Researcher: The target is a YCII-related domain-containing protein from Allgaiera indica, possibly just one domain of it: MIYVVLFKDNPDAPSDLRRRHMAAHLKFLQANPQIKAAGPLAEAGNPAGGLWLVEADDARDIETLIRRDPFWPSGLRATHRILAWNRVHQGAA

The starting minibinder is: SEDLEVWREFSELFELLRKLLKFLKNGKPSSKSSKEFKDIIRRFKKALKKLLKNGDMTAEDYKVIFQQAANNSGLPEVAKFVIDLVDEALEED

The predicted pose of the binder on its target:
């Protein structure tokens, strides 16, 4: 099953926190191929947190992944939501 | 913002990495000499040069990440080719 994970960033996080943990974060993503897509979100050109698309059988497995991502224990992320994605349509490309 | 600009450059790099690994998975010498394959290599090295210049991640960080990506694609035998592009990006002006 595909899950959508939405992250909101901590507004009080030090401005260099993402940069300091970027290498470890990218290594974490590559080590966990069940995370099929990941990246930051923007709203009208402004940062709006992050998104994962995750293939998993159970949301608890995703909770484990979140805790292992350096962006979480570092305090970069304030909250997360785990949403099951029941895809009805898939366009070409 | 500058954070979104850096994310766009990472997004381009990893998109090009996926395309590169797909070409190498198909394994044909003629596909490696194709105009499209050569363009992917050029753009990949260009993105690498920009990201290495920022100083946030080291060449060794990228080599670890690219080794993991090749392994995850079932292509550990092509990891050296991809890793060597990091050294080429460092040596090219």
């Amino acid at each position: 099953m595909i899950y959508v994970v939405l992250f909101k960033d901590n507004p009080d996080a030090p401005s260099d926190l993402r940069r300091r943990h970027m290498a470890a974060h990218l290594k974490f993503l590559q080590a966990n191929p069940q995370i099929k897509a990941a990246g930051p979100l923007a709203e009208a050109g402004n940062p709006a947190g992050g998104l994962w698309l995750v293939e998993a059988d159970d949301a608890r497995d995703i909770e484990t992944l979140i805790r292992r991502d350096p962006f979480w224990p570092s305090g970069l992320r304030a909250t997360h939501r785990i949403l099951a994605w029941n895809r009805v349509h898939q366009g070409a490309a | 913002s500058e954070d979104l600009e850096v994310w766009r450059e990472f997004s381009e790099l990893f998109e090009l990495l996926r395309k590169l690994l797909k070409f190498l998975k198909n394994g044909k010498p003629s596909s490696k000499s194709s105009k499209e394959f050569k363009d992917i290599i050029r753009r990949f090295k260009k993105a690498l040069k920009k990201l290495l210049k920022n100083g946030d991640m080291t060449a060794e960080d990228y080599k670890v990440i690219f080794q993991q990506a090749a392994n995850n694609s079932g292509l550990p035998e092509v990891a050296k080719f991809v890793i060597d592009l990091v050294d080429e990006a460092l040596e090219e002006d």

How does it sit?

Modeller: Every structure and binding change here comes from computation, with nothing measured at the bench. The binder's first helix lays Trp7, Phe10 and Phe14 along target Met22 and Leu26, with Leu4 off toward target Ala42. Binder loop residues Asp56 and Met57 meet target Arg19 and Ala23 respectively, and the third helix covers target Lys27 and Gln30.

Researcher: Binder Phe14 rests on target Leu26, and binder Gln68 on target Gln30. In what direction, if any, would Phe14Trp with Gln68Ile move predicted binding?

Modeller: Downward. The candidate has no reliable placement, so its contacts are unknown. A larger ring may crowd target Leu26, or isoleucine may suit the polar Gln30 poorly.

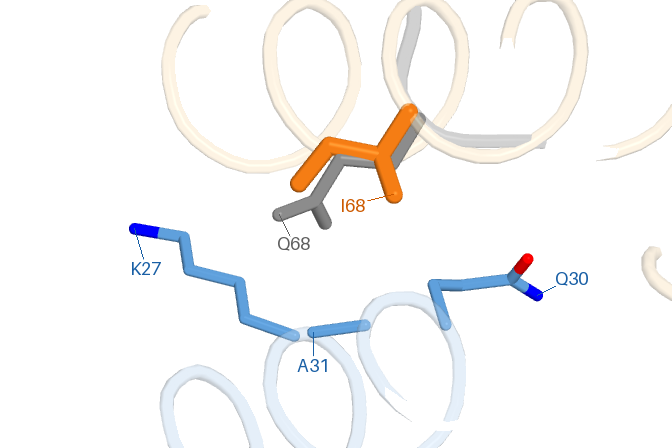
Gln68Ile overlaid on the earlier pose near target Lys27, Gln30 and Ala31, with the old side chain gray, the new one orange and target residues blue. Each close-up shows one of several predicted models, with close polar atoms joined by dashes; only those that persist from model to model count as bonds in the text.

Researcher: Binder Met57 touches target Met22, Ala23 and Leu26, and binder Val64 touches target Lys27. True or false: Met57Leu with Val64Glu strengthens predicted binding.

Modeller: True, it improves, and this becomes the baseline. Leu57 keeps those hydrophobic contacts, while Glu64 adds a salt bridge to target Lys27. That charge pairing is a plausible cause, though neither swap is isolated.

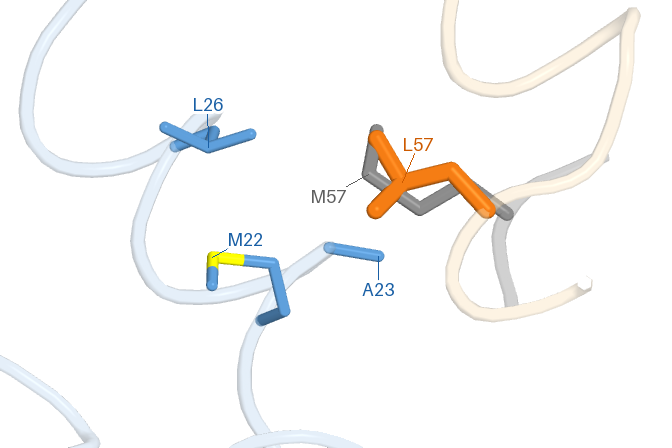
Met57Leu beside target Met22, Ala23 and Leu26.

Researcher: Binder Val6 has no steady contact, Phe14 meets target Leu26, and Asp56 now bridges to target Arg18 and Arg19. Tell me what Val6Pro, Phe14His and Asp56Tyr do to predicted affinity.

Modeller: They lower it sharply, leaving no trustworthy pose. Each is suspect: proline disrupts helices, histidine is more polar than phenylalanine, and tyrosine lacks the charge to pair with arginine.

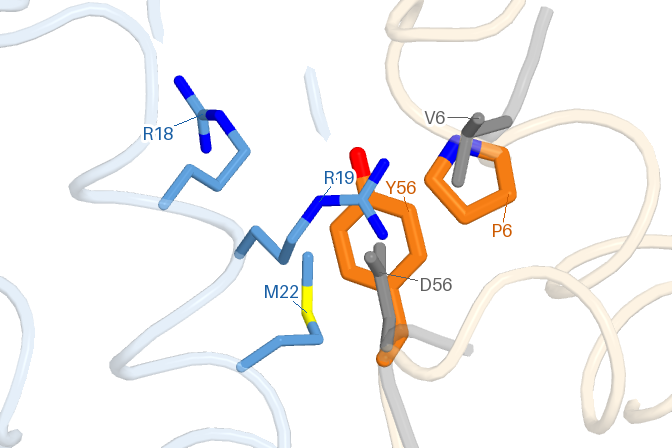
Asp56Tyr and Val6Pro with target Arg18, Arg19 and Met22.

Researcher: Binder Leu4 lies against target Ala42, Asn46 and Pro47, while binder Ala69 grazes target Gln30. Which way, if any, would Leu4Tyr with Ala69Met move computed binding?

Modeller: Far downward, with the binder's position uncertain. Both side chains grow, so crowding is possible, but the contacts don't settle it.

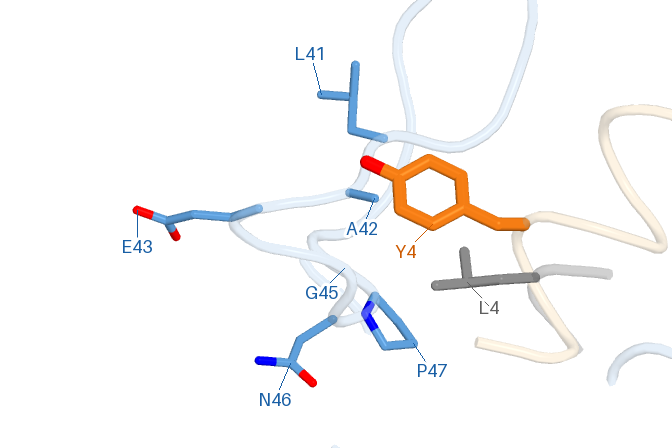
Leu4Tyr near target Leu41, Ala42, Asn46 and Pro47.

Researcher: Binder Phe14 and Ile65 share target Leu26, and Ile65 also reaches target Lys27 and Gln30. True or false: Phe14Tyr with Ile65Thr strengthens modelled binding.

Modeller: False; it gets much weaker, and no dependable pose emerges. Both swaps bring hydroxyls toward a leucine, which cannot hydrogen-bond through its side chain, probably spoiling a hydrophobic patch.

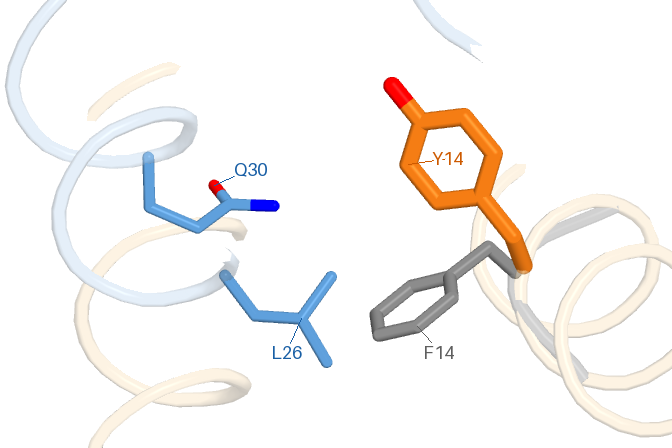
Phe14Tyr overlaid on the earlier pose beside target Leu26 and Gln30.

Researcher: With binder Phe14 on target Leu26 and binder Ala69 skimming target Gln30, tell me what Phe14Leu and Ala69Gly do to expected affinity.

Modeller: They lower it greatly, and the placement is again unreliable. Leucine may cover less of the patch than the ring does, and glycine may loosen the third helix.

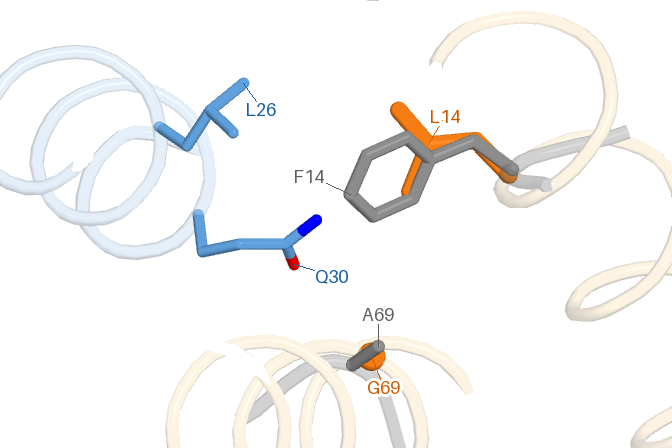
Phe14Leu and Ala69Gly overlaid on the earlier pose near target Leu26 and Gln30.

Researcher: Binder Trp7 contacts target Arg18, Met22, Pro40 and Phe71. Binder Lys32 has no steady partner, and Leu57 meets target Met22, Ala23 and Leu26. In what direction would Trp7Tyr, Lys32Ala and Leu57Val move predicted binding?

Modeller: Upward, so all three enter the baseline. Tyr7 gives up target Phe71 but keeps the rest and hydrogen-bonds to Arg18. Val57 lets go of target Leu26, binder Leu4 loses target Asn46 and Pro47, and Ala32 stays clear. The new hydrogen bond may outweigh the lost packing, but no swap can take sole credit.

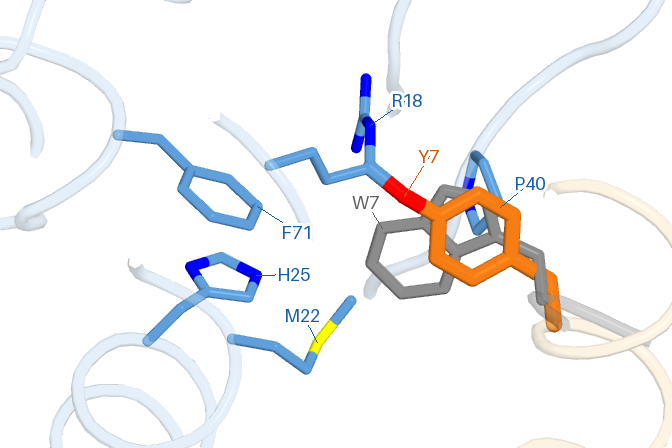
Trp7Tyr among target Arg18, Met22, His25, Pro40 and Phe71.

Researcher: Binder Phe10 touches target Met22 and Leu26, while binder Asn71 has no regular contact. True or false: Phe10Leu with Asn71Lys strengthens computed binding.

Modeller: True, it improves, and both are carried forward. Leu10 holds only target Met22, and Lys71 finds no partner, so contacts don't explain the gain. Both new residues are good helix formers, which might help.

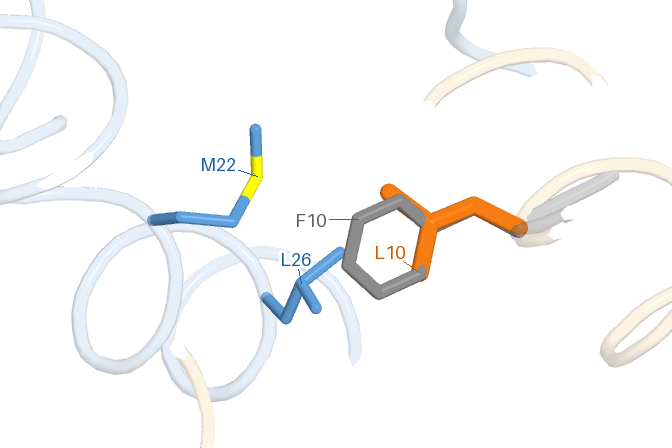
Phe10Leu beside target Met22 and Leu26.

Researcher: Binder Asp56 touches target Arg19, Val57 touches target Met22 and Ala23, and Asp61 meets target Ala23 and bridges to Lys27. Tell me what Asp56Lys, Val57Tyr and Asp61Arg do to predicted affinity.

Modeller: They lower it drastically. The binder shifts to another pose, where none of the three keeps a steady contact. The new positive charges are probably repelled by target Arg19 and Lys27, and tyrosine may be too bulky for the valine's site.

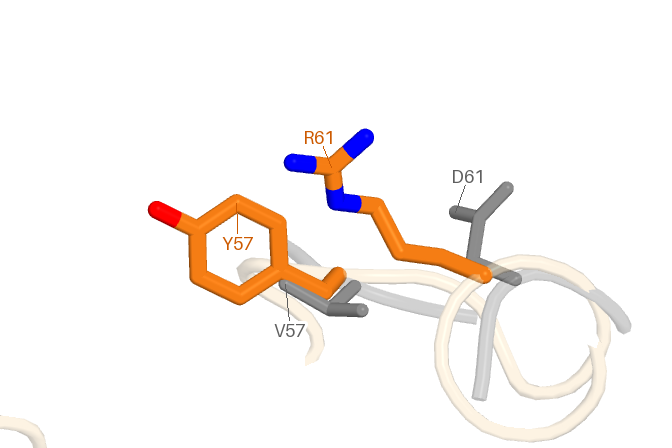
Val57Tyr and Asp61Arg, with the old binder laid onto the new pose and no target residue near enough to draw.

Researcher: Binder Phe14 still sits on target Leu26, and Ile65 on target Leu26, Lys27 and Gln30. Which way would Phe14Tyr with Ile65Val move modelled binding?

Modeller: Downward. Val65 keeps the same partners and binder Val57 regains target Leu26, but Tyr14 only brushes Leu26 and Gln30. The looser ring contact may be the cost, though valine also offers less hydrophobic surface than isoleucine.

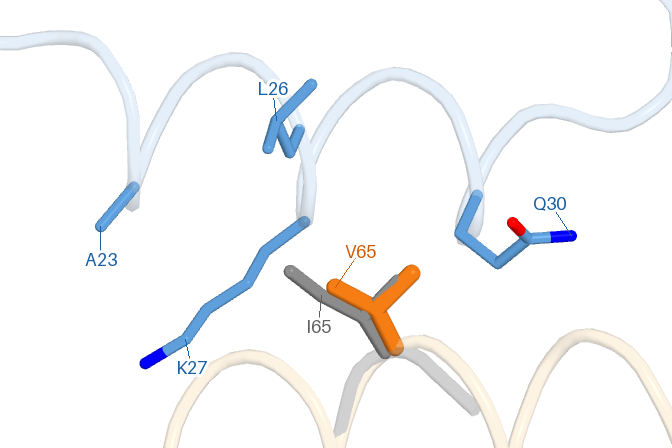
Ile65Val beside target Ala23, Leu26, Lys27 and Gln30.

Researcher: Binder Tyr7 hydrogen-bonds to target Arg18 and covers Met22 and Pro40. Binder Leu10 touches target Met22, and Ile65 spans target Leu26, Lys27 and Gln30. True or false: Tyr7Lys, Leu10Val and Ile65Gln strengthen predicted binding.

Modeller: False; it gets far weaker, without a credible pose. Lysine would put a positive charge by target Arg18, and all three swaps probably thin the hydrophobic cover over Met22 and Leu26.

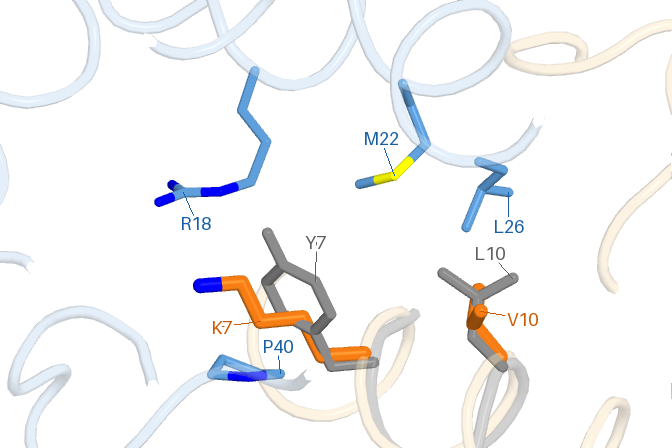
Tyr7Lys and Leu10Val overlaid on the earlier pose near target Arg18, Met22, Leu26 and Pro40.

Researcher: Binder Phe14 leans on target Leu26, and binder Asp56 on target Arg19. Tell me what Phe14Lys with Asp56Glu does to expected affinity.

Modeller: It lowers it. Glu56 stays on target Arg19, while Lys14 trades Leu26 for a hydrogen bond to Gln30. Binder Ala69 gains target Gln30, but Leu10 loses target Met22. The polar gain probably fails to repay the hydrophobic loss.

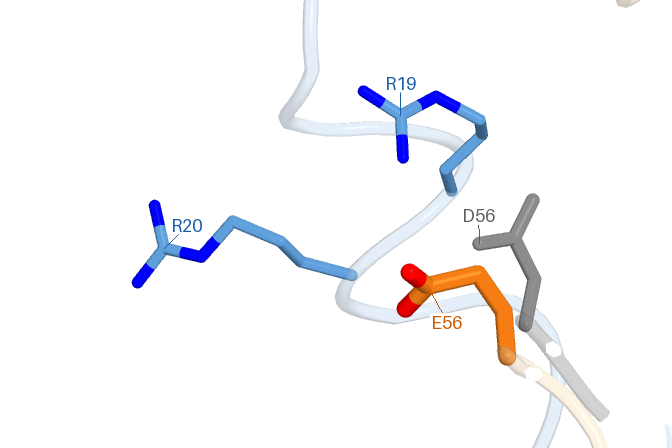
Asp56Glu near target Arg19 and Arg20.

Researcher: Binder Asp3 has no steady contact, and Leu4 now just grazes target Gly45. In what direction would Asp3Glu with Leu4Trp move computed binding?

Modeller: No direction; it stays about level, and the baseline stands. Glu3 bridges to target Arg18, and Trp4 settles against target Pro40, Leu41 and Ala42. These edge contacts apparently add little, although they show that a large ring can fit at position 4.

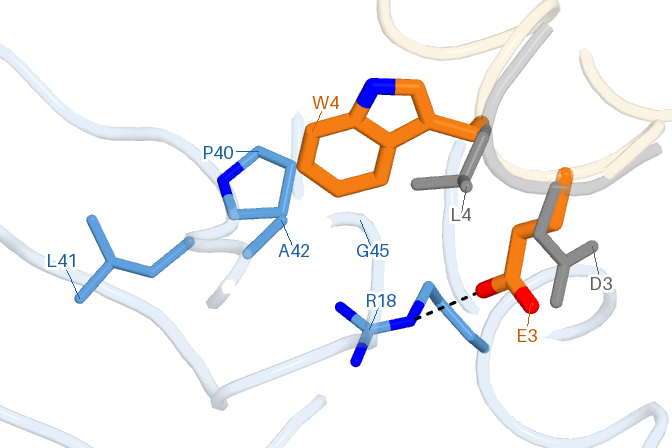
Leu4Trp and Asp3Glu near target Arg18, Pro40, Leu41 and Ala42.

Researcher: Neither binder Asp3 nor Glu77, in the fourth helix, steadily touches the target. True or false: Asp3Glu with Glu77Ser strengthens predicted binding.

Modeller: False; it is essentially unchanged. The longer Glu3 lies against target Arg18 and forms the salt bridge, while Ser77 stays clear. Water competing for those charges may limit the benefit.

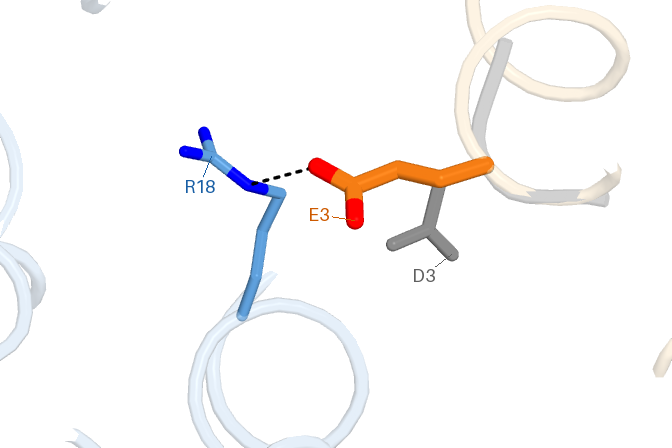
Asp3Glu beside target Arg18.

Researcher: Binder Gly55, in the loop, lacks a regular partner, as does Asp3. Tell me what Asp3Glu with Gly55Ser does to modelled affinity.

Modeller: It leaves it about the same. Glu3 pairs with target Arg18 again, and Ser55 makes no lasting contact, so the loop seems to tolerate a small side chain there.

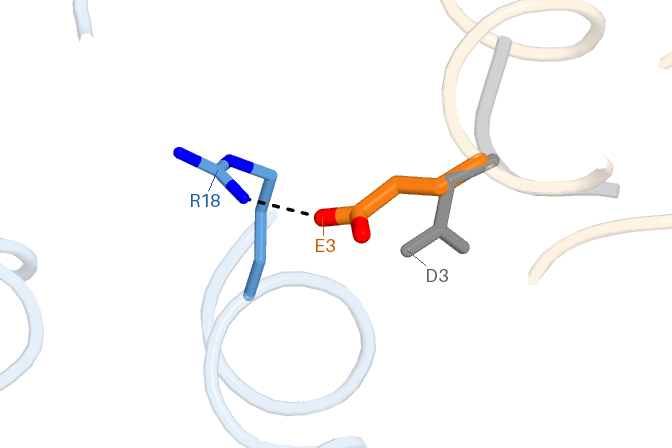
Asp3Glu with target Arg18.

Researcher: Binder Asp39, in the second helix, and Asp3 both lack steady contacts. Which way would Asp3Glu with Asp39Arg move predicted binding?

Modeller: Neither way to speak of, so none of these Glu3 candidates is kept. Arg39 stays off the target, and binder Leu4 picks up target Ala42. Glu3 bridges to target Arg18 but also nears the like-charged target Asp9, which may offset the attraction here.

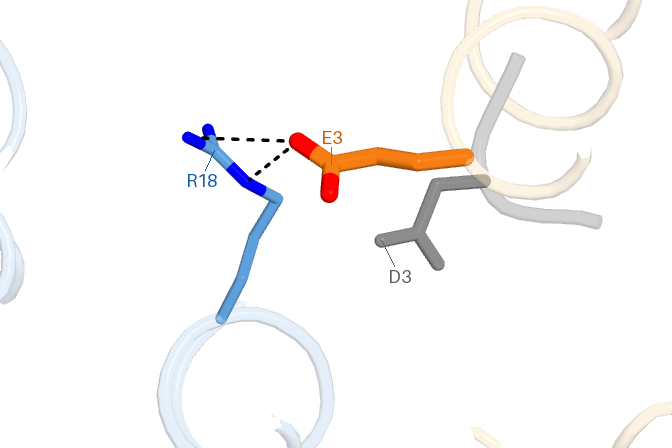
Asp3Glu next to target Arg18.

Researcher: Binder Gln68 rests on target Gln30, and binder Asn72 hydrogen-bonds to that residue's backbone. True or false: Gln68His with Asn72Tyr strengthens computed binding.

Modeller: False; it gets much weaker. His68 only skims target Lys27 and Gln30, while Tyr72 lies on Gln30 and Ala31 without the hydrogen bond. Rings seem poor substitutes for this pair of amides.

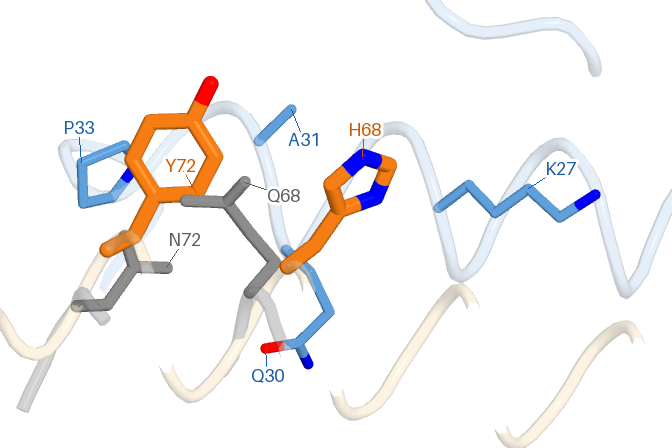
Asn72Tyr and Gln68His near target Lys27, Gln30, Ala31 and Pro33.

Researcher: Which design comes out best?

Modeller: The baseline carrying Trp7Tyr, Phe10Leu, Lys32Ala, Met57Val, Val64Glu and Asn71Lys. Its interface is confidently modelled, and its predicted binding is far better than the start's: SEDLEVYRELSELFELLRKLLKFLKNGKPSSASSKEFKDIIRRFKKALKKLLKNGDVTAEDYKEIFQQAAKNSGLPEVAKFVIDLVDEALEED

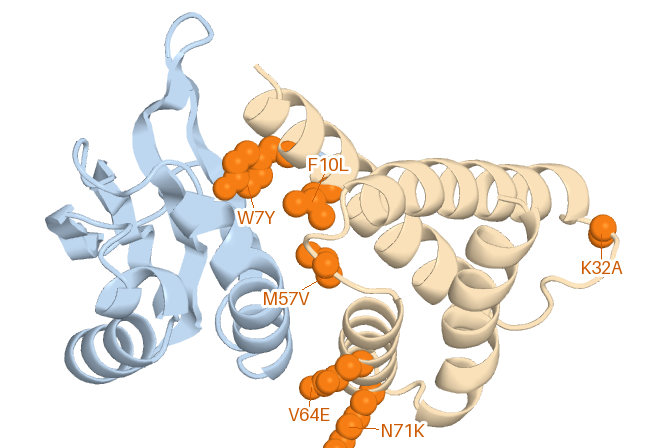
The final complex, with the target pale blue, the binder pale orange and side chains that differ from the start as orange spheres.

Researcher: What does this target want from a binder?

Modeller: The predictions favor hydrophobic cover over target Met22, Ala23 and Leu26, from binder Leu10, Phe14, Ile65 and a compact aliphatic residue at 57. Every candidate replacing Phe14 or Ile65 fares worse, though always with other swaps present.

Around that patch, they favor binder Tyr7 hydrogen-bonding to target Arg18, an acid at 56 by target Arg19, Asp61 and Glu64 pairing with target Lys27, and the amides Gln68 and Asn72 at target Gln30. Extra contacts from binder positions 3 and 4 bring no clear gain.

They disfavor positive charges facing the target's arginines and lysine, polar groups over its Leu26, rings at binder positions 57, 68 and 72, and proline or glycine in the contacting helices. Because the swaps come in groups, each single-position preference remains an inference.